A helical surface rich in methionine poses an awkward chemical problem: its side chains are greasy but flexible, so a binder must cover a yielding shape while accommodating the lysines, glutamines and glutamates scattered through it. Such a site is presented here by the nucleoid-associated protein GJW-30_1_04143 from Alphaproteobacteria.

The target sequence is: MNIMDMMKQAAQLKSKMEEMQASLEHIEVSGLAGGGLVTVTLNGKMELKGISVDASLLKPEEKEIVEDLIVAAHADARRKSEAVMAEKTKELTGGLPLPPGFKL

The starting design is a minibinder of 91 residues: SARERENRELLREAIRDIERLVREGVIDRENGEEAIRRIERILRYGNPVTMAFDMILALLDLLEAEEGSPEENYEKTYNMVMKYVAIVFSQ

The predicted pose of the binder on its target:
Amino acid sequence: MNIMDMMKQAAQLKSKMEEMQASLEHIEVSGLAGGGLVTVTLNGKMELKGISVDASLLKPEEKEIVEDLIVAAHADARRKSEAVMAEKTKELTGGLPLPPGFKL
Amino acid sequence: SARERENRELLREAIRDIERLVREGVIDRENGEEAIRRIERILRYGNPVTMAFDMILALLDLLEAEEGSPEENYEKTYNMVMKYVAIVFSQ
């Protein structure tokens, strides 16, 4: 395969990978803690998209519990994100066309 | 998990391959160092389920940056990148 064919195949694969990565960015998952009083939302790239704290916890004396619940909700969101991403990645990988000469 | 451990080891292996090709003069030092920093960020902050795909994108960006190199050097970099693509997509 000549160098021009290599460059062309690399560009095609890069474009497909960018499409797949963009799809994952749109997937959001939420983790809960404190019976749902605190919610943390992440996307498929583990980016924080939002935090929701119930108004009943917005008092100075509740500072440490709010902080702990955010940590717990984030951990829950990460576990859910990992499960969702595993399922989505399997789906996307199964449908991805590989360039000719792709072996090993 | 075993899958997460395998993904992290794959990323570390890719870093070592980039370092080797920089030492051999195949990959431009600045381009190679930028790719390594990007892969290190993926190791530290990335989703352990999808980080192998993020690594492939980093490798493909590196390969694009190397399009001006001598053809023999470009081919070596291409073969290194496609090794990881084959591993990631053959799972």

Each variant is made from the running best, initially the starting design, and its swaps are kept only if it ranks higher. All structures and outcomes are computed rather than measured, so real binding may differ.

## Variant 1: A86Y

A86, in the binder's fourth helix, rests against target L104. The model suggests that A86Y leaves affinity where it was. The tyrosine reaches target F102 as well, but covering more of this loop apparently adds little.

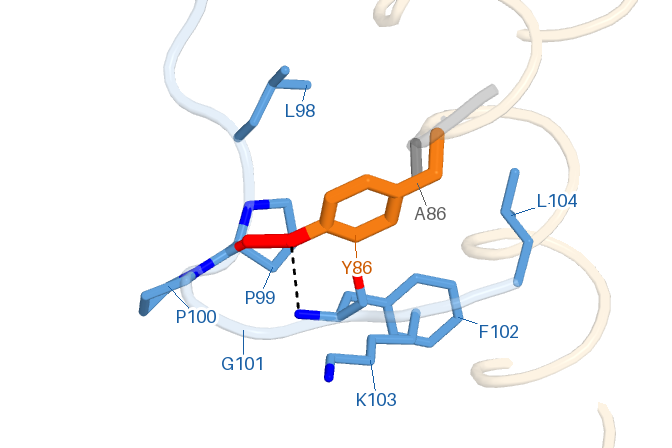
A86Y near target F102 and L104, with the old side chain gray, the new one orange and target residues blue. Throughout, dashed lines are the polar contacts of just the one model drawn; a bond that most other predictions lack is treated as absent in the text.

## Variant 2: M82V

Binder M82, also in helix 4, touches target L13 and F102. Under M82V, predicted affinity holds steady. The shorter valine retains only F102, which suggests that reaching L13 from here is dispensable.

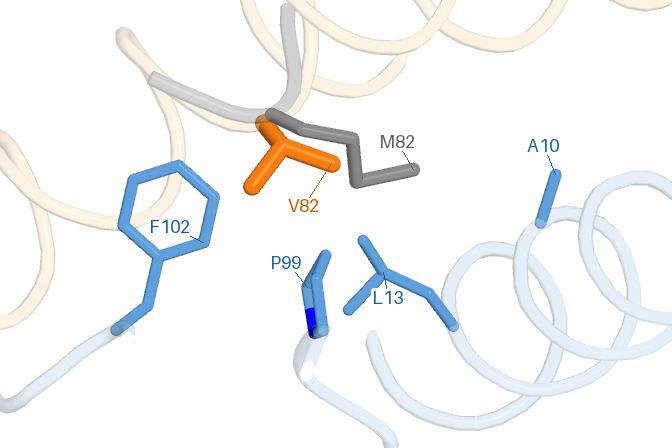
M82V with target A10, L13, P99 and F102.

## Variant 3: I56L/F89I

Binder I56 in helix 3 meets target M17, while F89 in helix 4 spans target M17, L96 and L98. Versus the running best, the variant is predicted to be an equally good binder. L56 keeps M17 and I89 keeps only L96, so a smaller hydrophobic group seems adequate at 89.

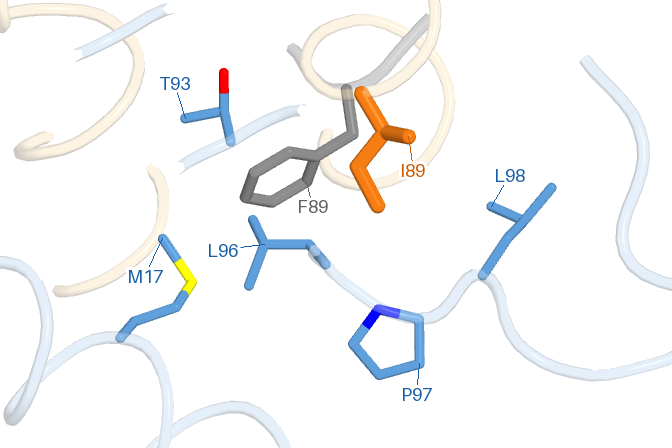
F89I with target M17, L96 and L98.

## Variant 4: D54L/L63V/E71D/S90N

In helix 3, binder D54 hydrogen-bonds to target Q21 and L63 grazes target A10; in helix 4, E71 contacts target I3 and S90 skims target L104. This variant is expected to bind about as tightly as the running best. L54 trades the hydrogen bond for packing against Q21, N90 bonds to the L104 backbone, and the other two keep their partners. Gains and losses may cancel.

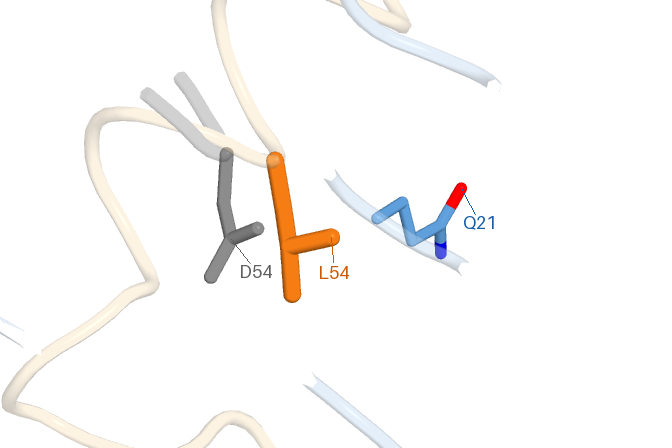
D54L beside target Q21.

## Variant 5: F53V/E75V

Binder F53 in helix 3 lies across target M17, M20 and T89, and E75 in helix 4 touches target M6. F53V/E75V yields a binder computed to be equivalent to the running best. Both valines keep their methionine partners, perhaps preserving enough nonpolar contact, and V53 meets target Q21 instead of T89.

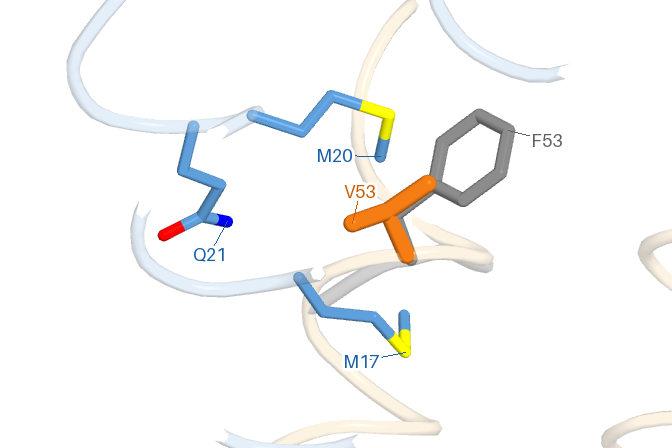
F53V with target M17, M20 and Q21, the old binder laid onto the new pose.

## Variant 6: P48I

P48, in the binder loop before helix 3, only brushes target R78 and E82. The model suggests that P48I leaves affinity unchanged. Isoleucine settles against E82, a charged partner that probably offers a hydrocarbon little reward.

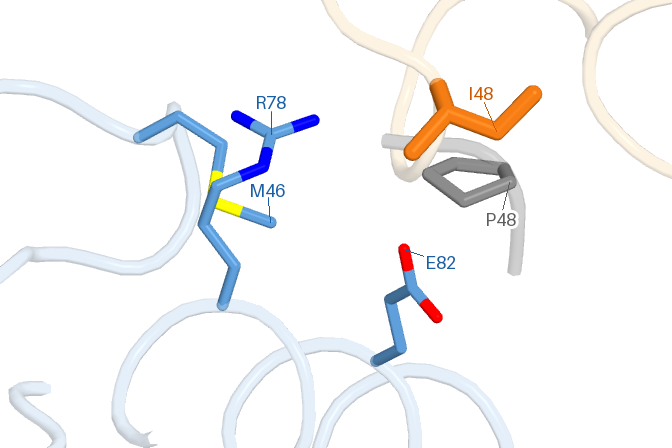
P48I with target M46, R78 and E82.

## Variant 7: I56L/E71D/E75D/Y78R

Binder I56, E71 and E75 touch target M17, I3 and M6, respectively. Y78 in helix 4 covers target M1 and M6 and hydrogen-bonds to target Q9. Under these swaps, predicted affinity goes up, and the variant becomes the running best.

L56 and D71 keep their partners, D75 scarcely reaches M6, and R78 keeps M6 and Q9 but loses M1. Elsewhere, binder T50 gains target K45, and binder E4 no longer sits near target E82. Relief of that repulsion is an incomplete explanation, since it also occurs in variants that tie.

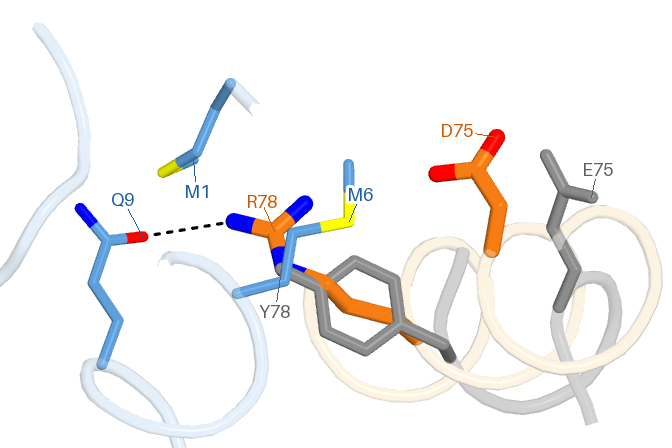
Y78R and E75D with target M1, M6 and Q9.

## Variant 8: N47R/F89P

Binder loop residue N47 hydrogen-bonds to the backbone of target K45, and F89 now lies against target T89, L92 and L96. Versus the running best, the variant is predicted to be a far weaker binder. It cannot be placed reliably on the target, so its contacts are unknown. Proline may disrupt helix 4, or arginine may spoil the loop's bond.

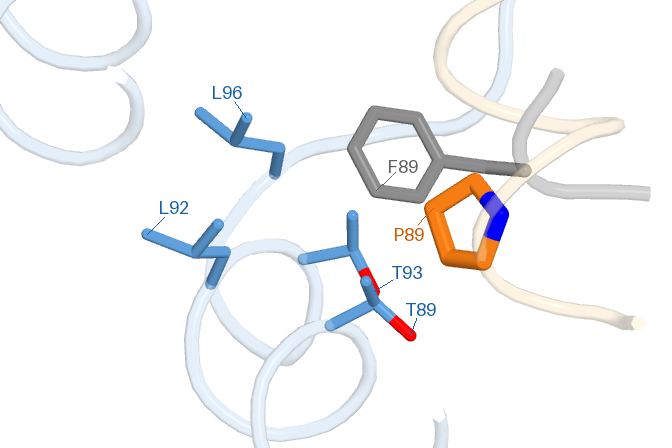
F89P with target T89, L92, T93 and L96.

## Variant 9: L56I/R78Y

Binder L56 touches target M17, and R78 engages target M6 and Q9. Restoring the starting residues gives a variant expected to bind more tightly than the running best, which it replaces. I56 keeps M17, while Y78 keeps M6 and the Q9 bond and adds target M1 and P99, plausibly because its ring offers a broad nonpolar face.

Only E71D/E75D now separates this design from the start, so that pair accounts for its predicted advantage over it.

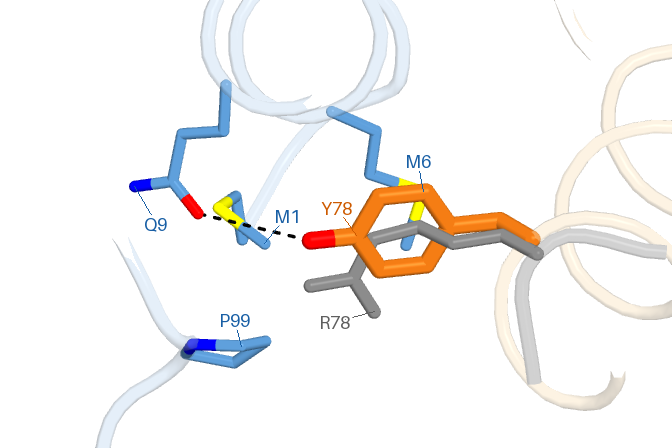
R78Y with target M1, M6, Q9 and P99.

## Variant 10: F89L/S90A

Binder F89 here contacts target M17, T89 and L92, while S90 hardly reaches target L104. F89L/S90A yields a binder modelled as equivalent to the running best. L89 keeps only L92 and A90 rests on L104, again suggesting that the ring is optional.

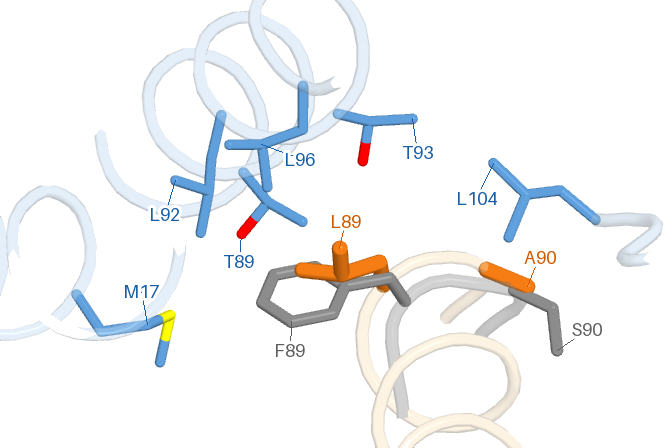
F89L and S90A with target M17, T89, L92 and L104.

## Variant 11: A52P

Binder A52 has no persistent contact with the target. The model suggests that A52P leaves affinity where it was. Proline makes none either, and is probably tolerated because it sits at the start of helix 3, where its missing amide hydrogen matters little.

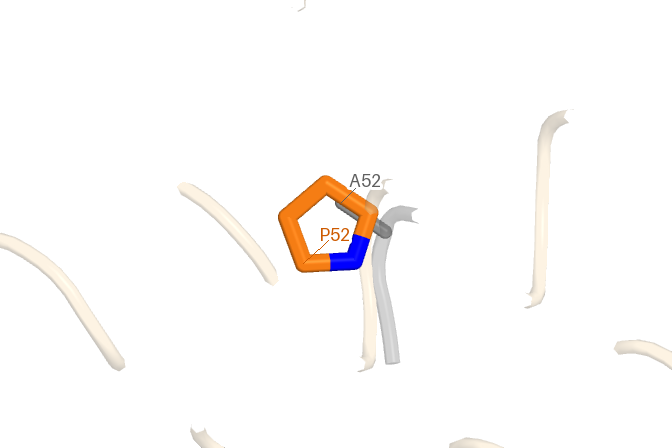
A52P, with no target residue close enough to be drawn.

## Variant 12: I18L/T50S

Binder I18 in helix 1 has no steady target partner, whereas loop residue T50 leans on target K45. Under I18L/T50S, predicted affinity goes down. L18 stays off the interface, and S50 only grazes target Q21 and K45. Losing threonine's methyl group may loosen the loop's fit, although L18 could act within the binder.

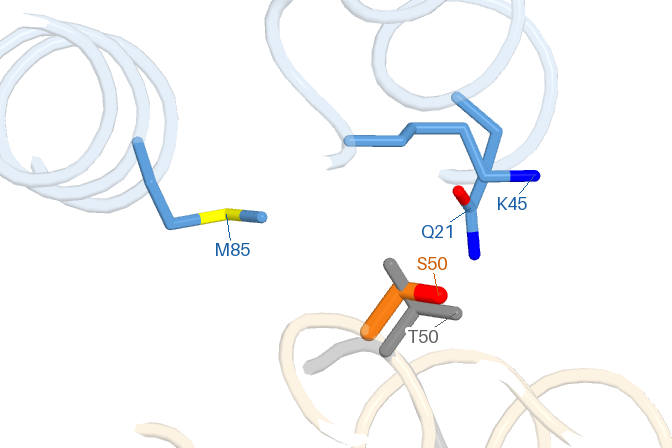
T50S with target Q21, K45 and M85.

## Variant 13: D54N

Binder D54 hydrogen-bonds to target Q21. Versus the running best, the D54N variant is predicted to be the weaker binder. The bond survives, but the binder's loop shifts, with N47 and T50 both losing target K45. That shift may matter more than the charge itself, since neutral leucine is tolerated among the swaps of variant 4.

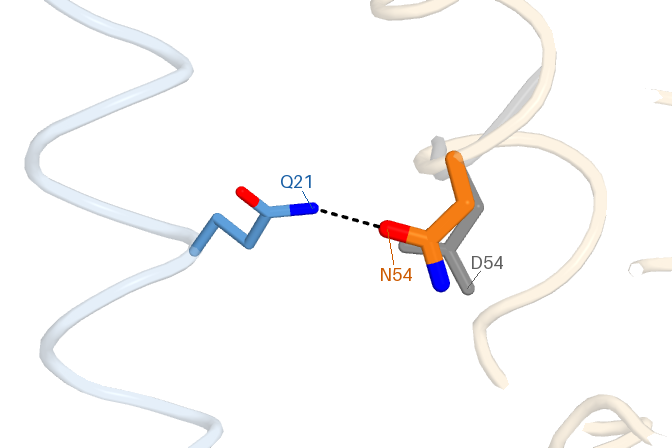
D54N beside target Q21, the old binder laid onto the new pose.

## Variant 14: D54Q/I56M

Binder D54 and I56 engage target Q21 and M17, respectively. This variant is expected to bind less tightly than the running best. M56 keeps M17, but Q54 barely meets Q21, and the binder loop again loses target K45. Glutamine may be too long for the original bond, though its effect is not isolated.

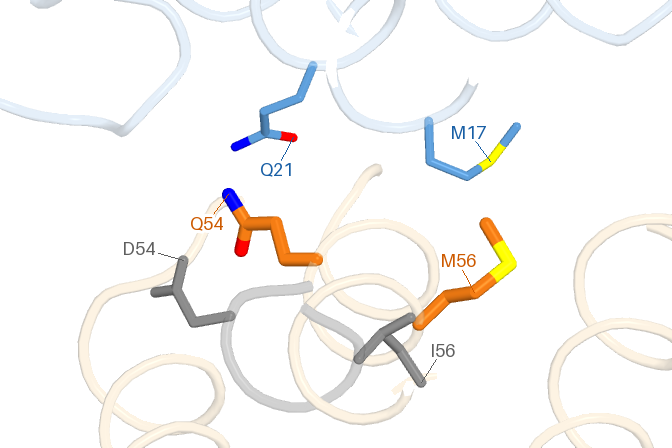
I56M and D54Q with target M17 and Q21.

## Variant 15: E19R/V49A/F53A/D71E

Binder E19 in helix 1 lies off the interface. Loop residue V49 touches target M46, F53 covers target M17, M20 and M85, and D71 meets target I3. Together the swaps yield a looser binder in the model. R19 stays uninvolved and A49 and E71 keep their partners, but A53 merely brushes target M17 and Q21. Uncovering the methionines is a likely cost.

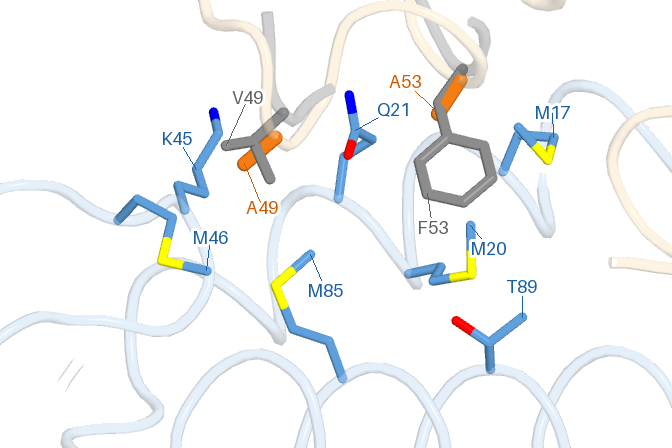
V49A and F53A with target M17, M20, M46 and M85.

## Variant 16: L57T/G68Y/Y78W/M82V

Binder L57 in helix 3 touches target M17, and loop residue G68 skims target M7. Y78 engages target M1, M6, Q9 and P99, while M82 meets target L13 and F102. The model suggests that these swaps leave affinity lower than before.

T57 nearly loses M17, Y68 finds no lasting partner, W78 gains target A10 but drops the Q9 bond, and V82 touches only P99. Since M82V alone ties earlier, the losses at 57 and 78 are likelier causes.

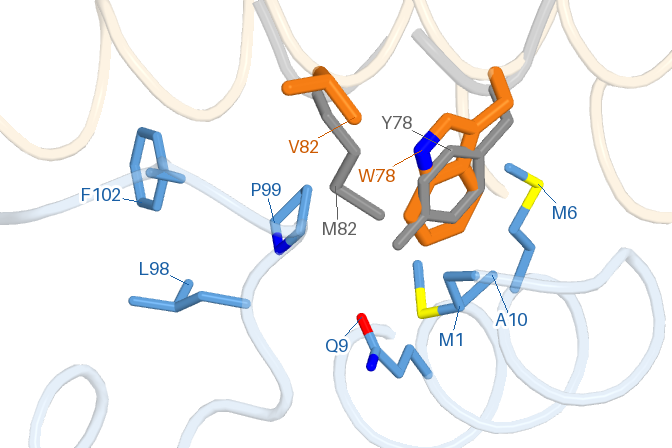
Y78W and M82V with target M1, M6, Q9, A10 and P99.

## Variant 17: E67D

Binder E67, in the loop between helices 3 and 4, lies against target M7. Under E67D, predicted affinity holds steady. Aspartate preserves both contact and charge, so the extra methylene appears unnecessary.

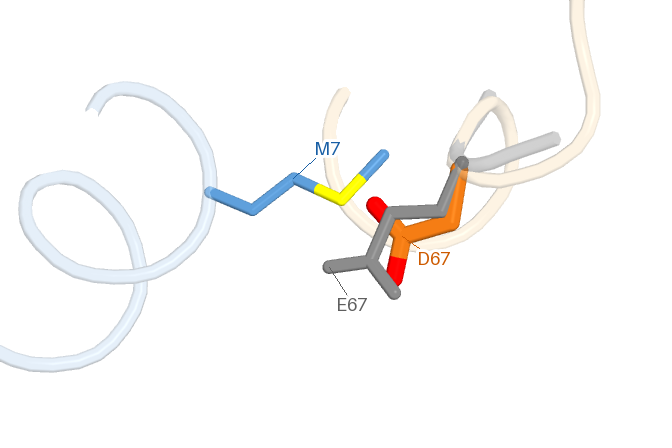
E67D beside target M7.

## Variant 18: V49R/I56M/Y78F/F89Y

Binder V49 and I56 touch target M46 and M17, respectively. Y78 engages target M1, M6, Q9 and P99, and F89 meets target M17, T89 and L92. Versus the running best, this variant is predicted to be much weaker.

M56 keeps its partner, but R49 moves to target E82 and A86, F78 loses Q9 and P99, and Y89 shifts to target L96 and L98. The binder loop also releases target K45. A bulky charge in that loop and the missing hydroxyl at 78 may both contribute.

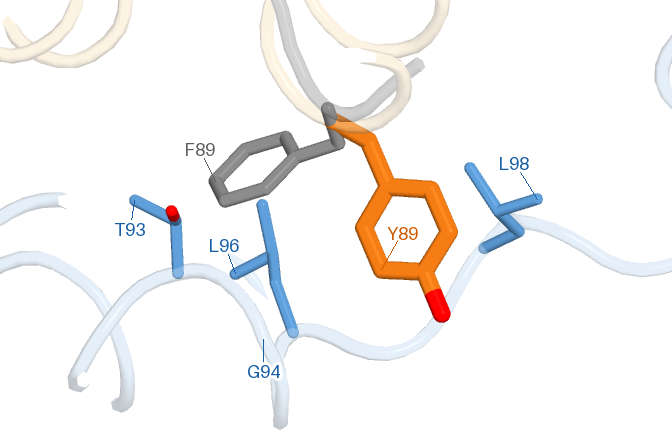
F89Y with target T93, L96 and L98, the old binder laid onto the new pose.

## Variant 19: V49A

Binder V49 rests against target M46. The V49A variant is expected to bind more tightly than the running best, and takes its place. Alanine keeps M46, while binder Y78 and M82 lose target P99 and F102, respectively, so the contacts do not explain the gain; a smaller residue may simply seat the loop more easily. The decline in variant 15 thus probably arises from its other swaps.

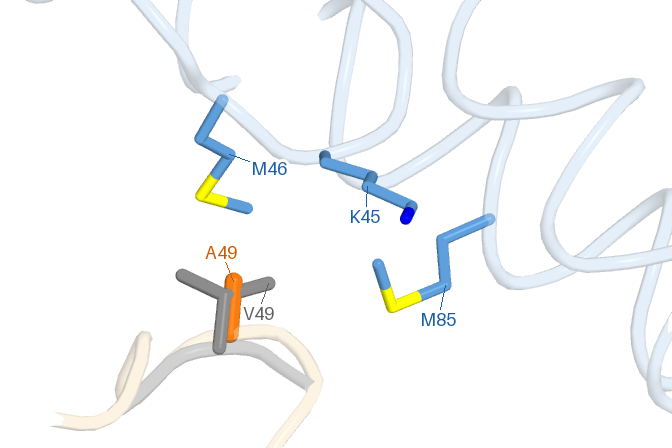
V49A with target K45, M46 and M85.

## What the target wants

The best design overall is variant 19, which carries V49A/E71D/E75D and is predicted to bind far better than the start, with a confidently modelled interface.

Its sequence is: SARERENRELLREAIRDIERLVREGVIDRENGEEAIRRIERILRYGNPATMAFDMILALLDLLEAEEGSPDENYDKTYNMVMKYVAIVFSQ

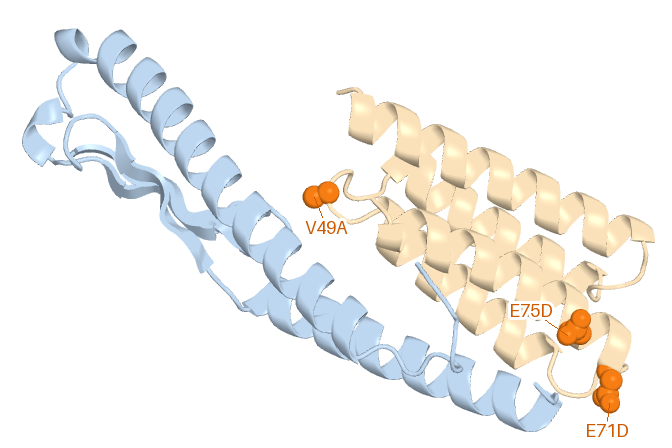
The final complex, with the target pale blue, the binder pale orange and side chains that differ from the start as orange spheres.

The predictions favor two helices with nonpolar faces and well-placed polar groups. On binder helix 3, F53, I56 and L57 surround target M17, and L60 covers target A10, L13 and K14. Binder D54 bonds to target Q21, while D61 and E64 form salt bridges with target K14. On binder helix 4, Y74 and Y78 cover the target's N-terminal methionines, with Y78 also bonding to target Q9, and aspartates at 71 and 75 are preferred as a pair to glutamates. Binder M82, V85 and F89 extend the nonpolar face, though smaller hydrophobic residues appear adequate at 82 and 89.

In the binder loop, the predictions favor compact N47, A49 and T50 against target K45 and M46. They disfavor asparagine at 54 and, with the uncertainty of combined swaps, arginine at 47 or 49, serine at 50, alanine at 53, glutamine at 54, threonine at 57, proline at 89, and rings at 78 that give up the bond to target Q9.